User: How can a binder grip a surface where hydrophobic side chains lie among many arginines and lysines? My target is a HEPN domain-containing protein from unclassified Euryarchaeota.

Target: MARRKSSLAASEEWFRKARRNLRVANANLDAGFVDVAAFYAQQAAEFALKALQIHRTGQFGRIHDLTRLSRELSAPPRILKLAALVTPAYVAARYPDAGGKITRRLAESMMEAARRIVRWVRRQMV

Starting minibinder, 63 residues: DEDLEDFFELFEKYSRKELEDALSFLKNRAKFFGKRASDKDNAFKDKLFKEFETKFYEKFFLN

Folding the sequences together gives this model.
């Protein structure tokens, strides 16, 4: 009982931060910081998925591959595809010498994918 | 399938150039994650991005 109650509080905190990351992503997109917007979209999806992981198991790992995280959560193929789209946005923060820039269009698509993942997670937690 | 169509909806209004740029970026980044992901997750991503590429060719080169 006490452990489940503590896990629920932690789960909700992580989910609240996921929604905050979406707001940060949107603000950065509006300001023209496209790669930062995409990064925070990835972080929003990651935090939401980890909120679900905590909700179900009481624990989470440090995984940035959202497809792997989603598969471990038994997410449907629709969510796995969205996770695969968003995961690459993490690369700019970890591997700054990686080729290619995220265009505004792609960042917008990644943000929408992240929103859909966040909505899916909320439905799993009620 | 319906899940794949929902995925392509995210790119519905892209120009040819925008789709080329998106595909190039996604394929390049898949290489960085491939070294640290499972074979199953890599196969899933490879299939998805090949399907993306096929849809792109159908839209702009086979009509």
């Amino acid at each position: 009982m006490a452990r489940r109650k503590s896990s629920l509080a932690a789960s909700e905190e992580w989910f609240r931060k996921a929604r905050r990351n979406l707001r940060v992503a949107n603000a950065n997109l509006d300001a023209g910081f496209v790669d930062v917007a995409a990064f925070y979209a990835q972080q929003a999806a990651e935090f939401a998925l980890k909120a679900l992981q905590i909700h179900r198991t009481g624990q989470f790992g440090r995984i940035h591959d959202l497809t792997r995280l989603s598969r471990e959560l038994s997410a449907p193929p629709r969510i796995l595809k969205l996770a695969a789209l968003v995961t690459p946005a993490y690369v700019a923060a970890r591997y700054p010498d990686a080729g290619g820039k995220i265009t505004r269009r792609l960042a917008e698509s990644m943000m929408e994918a992240a929103r859909r993942i966040v909505r899916w997670v909320r439905r799993q937690m009620v | 399938d319906e899940d794949l169509e929902d995925f392509f909806e995210l790119f519905e209004k892209y120009s040819r150039k925008e789709l080329e740029d998106a595909l190039s970026f996604l394929k390049n980044r898949a290489k960085f994650f491939g070294k640290r992901a499972s074979d199953k997750d890599n196969a899933f991503k490879d299939k998805l991005f090949k399907e993306f590429e096929t849809k792109f060719y159908e839209k702009f080169f086979l009509n």

Advisor: It has to cover nonpolar surface while leaving nearby charges paired or exposed to water. All structures and outcomes here are computed, so experiments might show something different.

User: What does D21E do in the binder's second helix?

Advisor: Computed binding stays about level. Asp21 only grazes target Thr103, while the longer glutamate rests against it, with no evident benefit. The starting design remains the current lead.

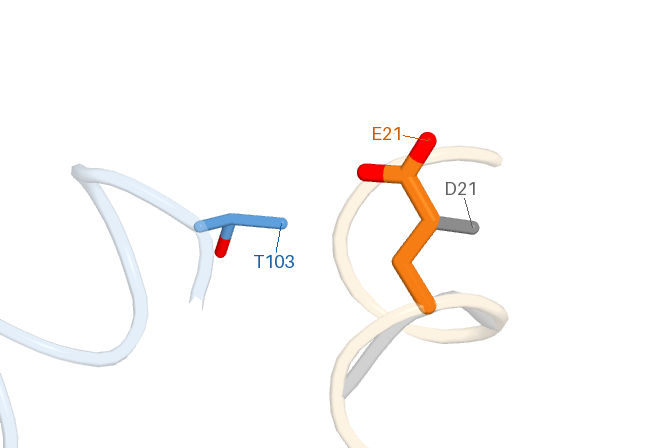
D21E beside target Thr103, with the old side chain gray, the new one orange and target residues blue. The close-ups each come from a single predicted structure, whose polar contacts are dashed; the text goes by what most predictions agree on, which may be fewer bonds.

User: And F25H, a turn further along?

Advisor: The calculation strongly disfavors it. Binder Phe25 lies against target Lys101, Ile102, Leu106 and Met110, whereas the histidine design cannot be placed reliably. A smaller, polar ring probably suits this largely hydrophobic patch poorly.

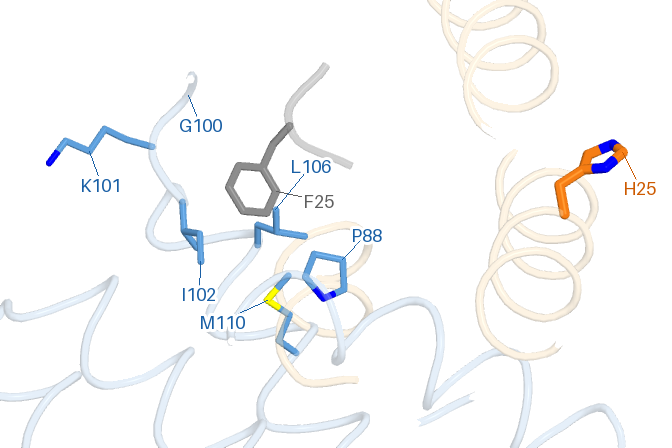
F25H laid onto the earlier pose, near target Ile102, Leu106 and Met110.

User: What about R29W/K40Y, in the second and third helices?

Advisor: This is a predicted gain, and it becomes the current lead. Trp29 keeps the arginine's contacts with target Pro88, Val91 and Ala98, adds Ala92, and hydrogen-bonds to the backbone of Gly99, though no longer Gly100. Tyr40 meets target Asp65 and removes a positive charge beside target Arg71. Better packing or less repulsion could explain the gain, but neither edit is tested alone.

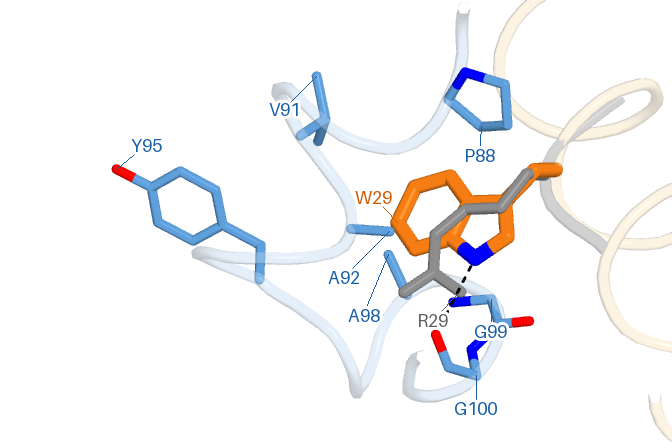
R29W among target Pro88, Val91, Ala92, Ala98 and Gly99.

User: How does D6W fare in the first helix?

Advisor: Computed binding goes down sharply. Asp6 only brushes target Arg78 and Arg116, and the tryptophan design has no dependable pose. Those faint contacts explain little, though an acid may suit the basic surroundings better than a bulky ring.

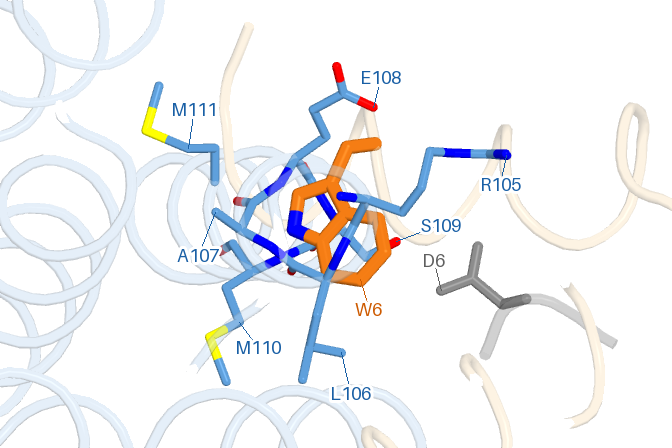
D6W overlaid on the earlier pose, with target Arg105 through Met111.

User: What happens with E9P/K13H?

Advisor: It brings a large predicted loss. Pro9 gives up the salt bridge from Glu9 to target Arg116, while His13, in the following loop, keeps the lysine's backbone hydrogen bond to target Arg105. Proline may also distort the first helix, although the edits' effects cannot be separated.

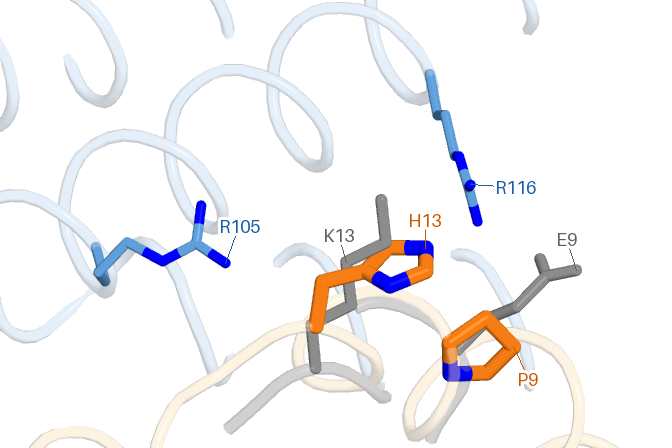
E9P/K13H with target Arg105 and Arg116.

User: And D6K/F11L, both in the first helix?

Advisor: The pair is predicted to be very damaging, and no reliable pose emerges. Lys6 would put positive charge near target Arg78 and Arg116, and Leu11 removes the ring resting on target Leu85. Either could be responsible.

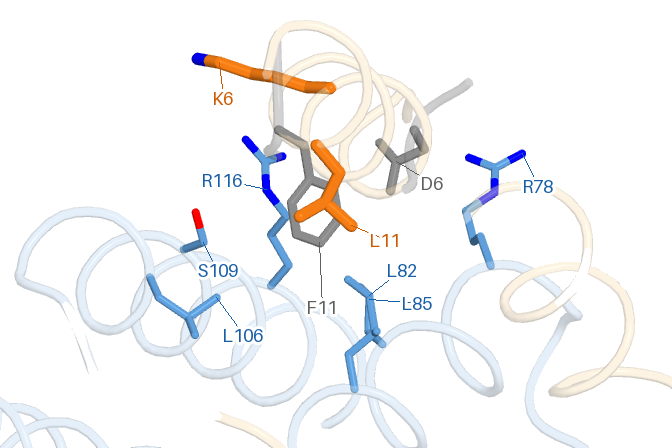
D6K/F11L with target Arg78, Leu85 and Arg116.

User: What does D46F do in the third helix?

Advisor: Computed binding goes up, making this the current lead. Neither Asp46 nor Phe46 touches the target consistently. Elsewhere, binder Asp1 gains a salt bridge to target Lys81 while some packing is lost, so the contacts offer no clear explanation.

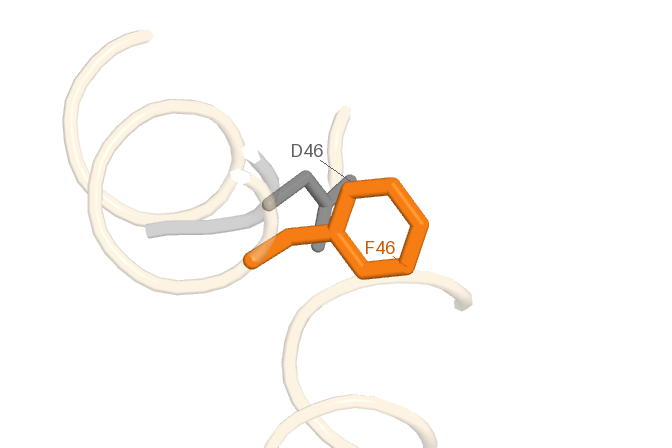
D46F, with no target residue close enough to draw.

User: What about D41H in the same helix?

Advisor: It is heavily disfavored by the calculation. Although close to target Asp65, binder Asp41 forms salt bridges with target Arg68 and Arg71. A mostly neutral histidine probably cannot replace them, and this design's placement is uncertain.

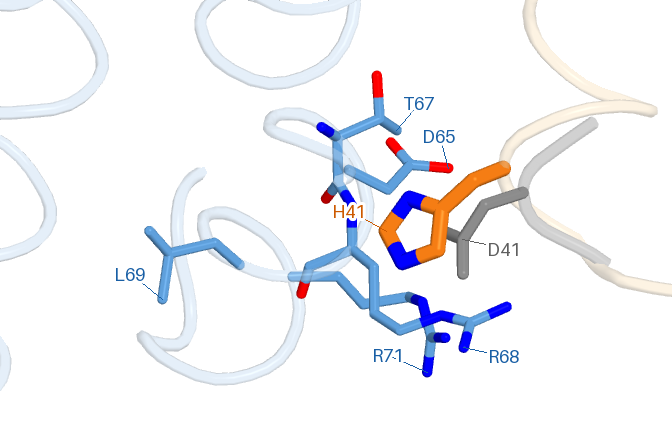
D41H laid onto the earlier pose, near target Asp65, Arg68 and Arg71.

User: And K45W?

Advisor: A large predicted loss follows. Lys45 pairs with target Asp65 and lies against target Ala84 and Thr87. The tryptophan design has no trustworthy pose, perhaps because the ring both removes that charge pair and crowds the site.

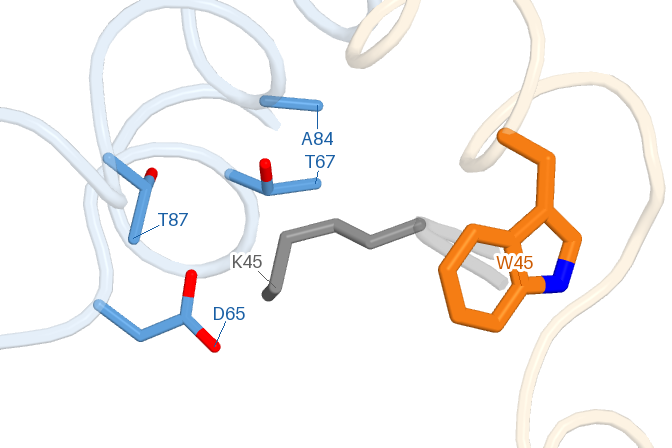
K45W overlaid on the earlier pose, with target Asp65, Thr67, Ala84 and Thr87.

User: How does D3N/L26Q compare?

Advisor: Computed binding falls steeply, with no dependable pose. In the first helix, Asp3 touches target Pro77, Arg78 and Lys81; in the second, Leu26 skims target Leu85. Losing an acid near basic residues might hurt, as might making a hydrophobic position polar.

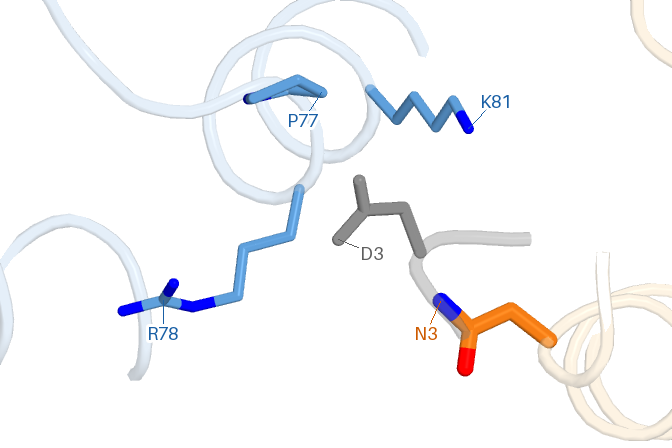
D3N laid onto the earlier pose, beside target Pro77, Arg78 and Lys81.

User: What does F11I do on its own?

Advisor: It is predicted to be severely damaging. Phe11 sits against target Leu85, but Ile11 hardly reaches it, and binder Lys13 loses its backbone hydrogen bond to target Arg105. Together with the design containing F11L, this suggests that the ring's size and shape matter beyond hydrophobicity.

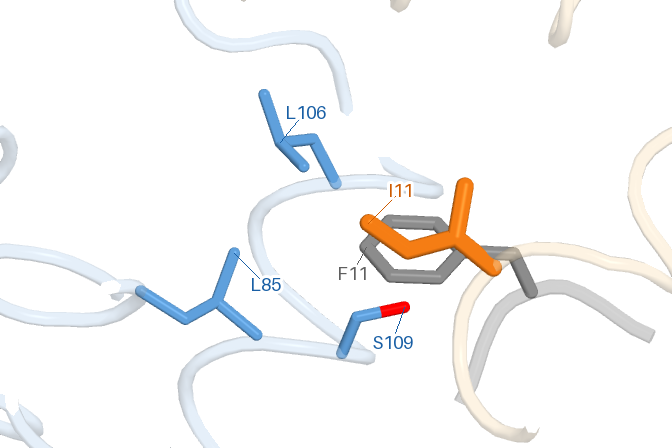
F11I with target Leu85, Leu106 and Ser109.

User: And L4F, early in the first helix?

Advisor: The calculation favors it, and it is carried forward in the current lead. Leu4 makes only glancing contact with target Lys81, whereas Phe4 settles against it, plausibly using the lysine's hydrocarbon stretch as a nonpolar surface. Binder Asp6 also gains a salt bridge to target Arg116.

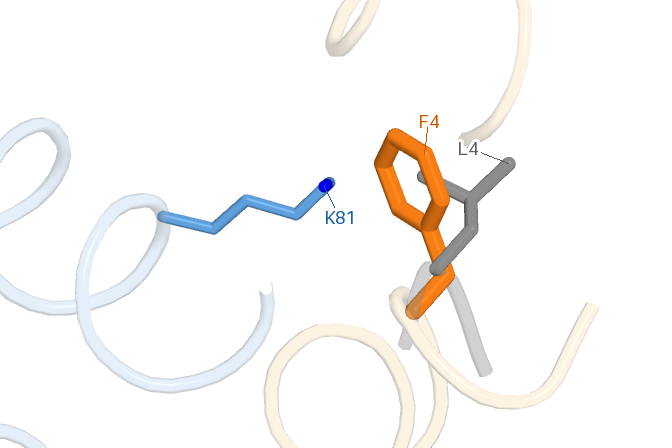
L4F beside target Lys81.

User: What comes of F4Q/K45T?

Advisor: The predicted loss is large. Gln4 scarcely touches target Lys81, and the short Thr45 loses the salt bridge to target Asp65 and the packing against target Thr87. Both changes may contribute.

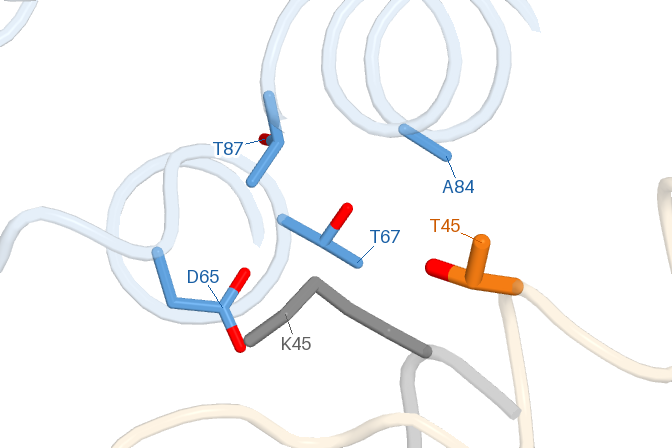
K45T with target Asp65, Thr67, Ala84 and Thr87.

User: What about E18R in the second helix?

Advisor: Computed binding drops a long way. Glu18 lies against target Arg105 and forms a salt bridge with it. Arg18 holds no lasting contact and the binder shifts, consistent with attraction turning into repulsion.

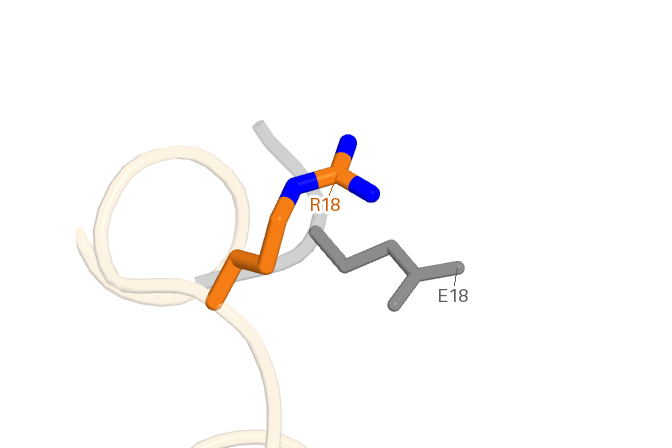
E18R with the old binder laid onto the new pose and no target residue close enough to draw.

User: How does F25Y/N28Q fare?

Advisor: It is predicted to be tolerated, leaving the current lead unchanged. Tyr25 keeps the phenylalanine's contacts and adds target Lys101 and Ile102. Gln28 trades the asparagine's packing against target Gly99 for a hydrogen bond to the backbone of target Gly100. Unlike histidine, tyrosine retains a six-membered ring, which may be what this patch needs.

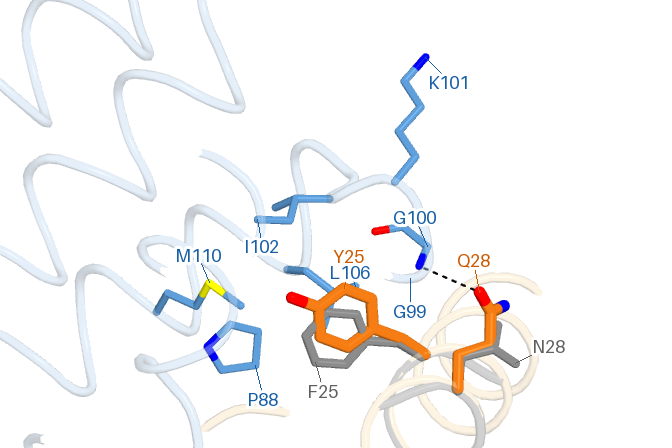
F25Y/N28Q with target Gly99 through Ile102, Leu106 and Met110.

User: And D6E/N28S?

Advisor: Computed binding is essentially unchanged, so neither edit is kept. Glu6 preserves the salt bridges to target Arg78 and Arg116, though not the packing against Leu82. Ser28 hydrogen-bonds to the backbone of target Gly100. Given the tryptophan and lysine designs, negative charge seems to matter more at position 6 than exact length.

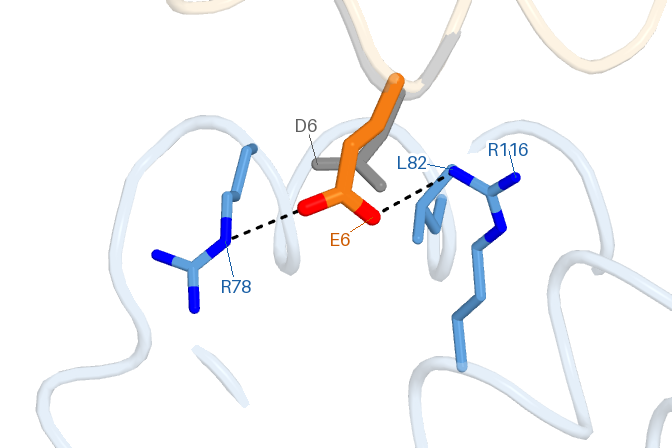
D6E with target Arg78, Leu82 and Arg116.

User: Which design comes out best overall?

Advisor: The one carrying L4F/R29W/K40Y/D46F, a large predicted gain over the start, with a confidently modelled interface.

Its sequence: DEDFEDFFELFEKYSRKELEDALSFLKNWAKFFGKRASDYDNAFKFKLFKEFETKFYEKFFLN

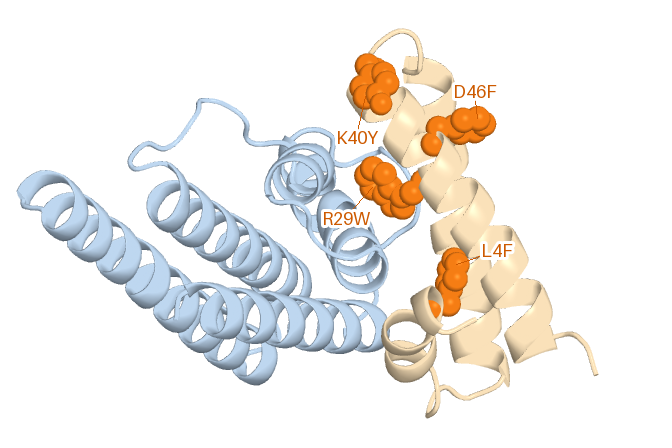
The whole final complex, with the target pale blue, the binder pale orange and the side chains changed by L4F/R29W/K40Y/D46F as orange spheres.

User: So what does this target want from a binder?

Advisor: The predictions favor aromatic rings on its nonpolar surfaces: binder Phe4 on target Lys81, Phe11 on target Leu85, and phenylalanine or tyrosine at position 25 on target Leu106 and Met110. Binder Trp29 covers target Pro88, Val91 and Ala92, though it shares its credit with Tyr40. Phe46 is favored without a steady contact to explain why.

Around those rings, the predictions favor complementary charges. Binder positions 6 and 9 take acids facing target Arg116, position 18 an acid facing target Arg105, and position 41 an acid facing target Arg68 and Arg71. Binder Lys45 answers target Asp65.

Conservative or polar swaps at binder positions 21 and 28 appear tolerated, but bring no predicted gain. The calculation argues against removing or reversing the paired charges, replacing Phe11 with an aliphatic residue or Phe25 with histidine, and possibly putting proline in the first helix.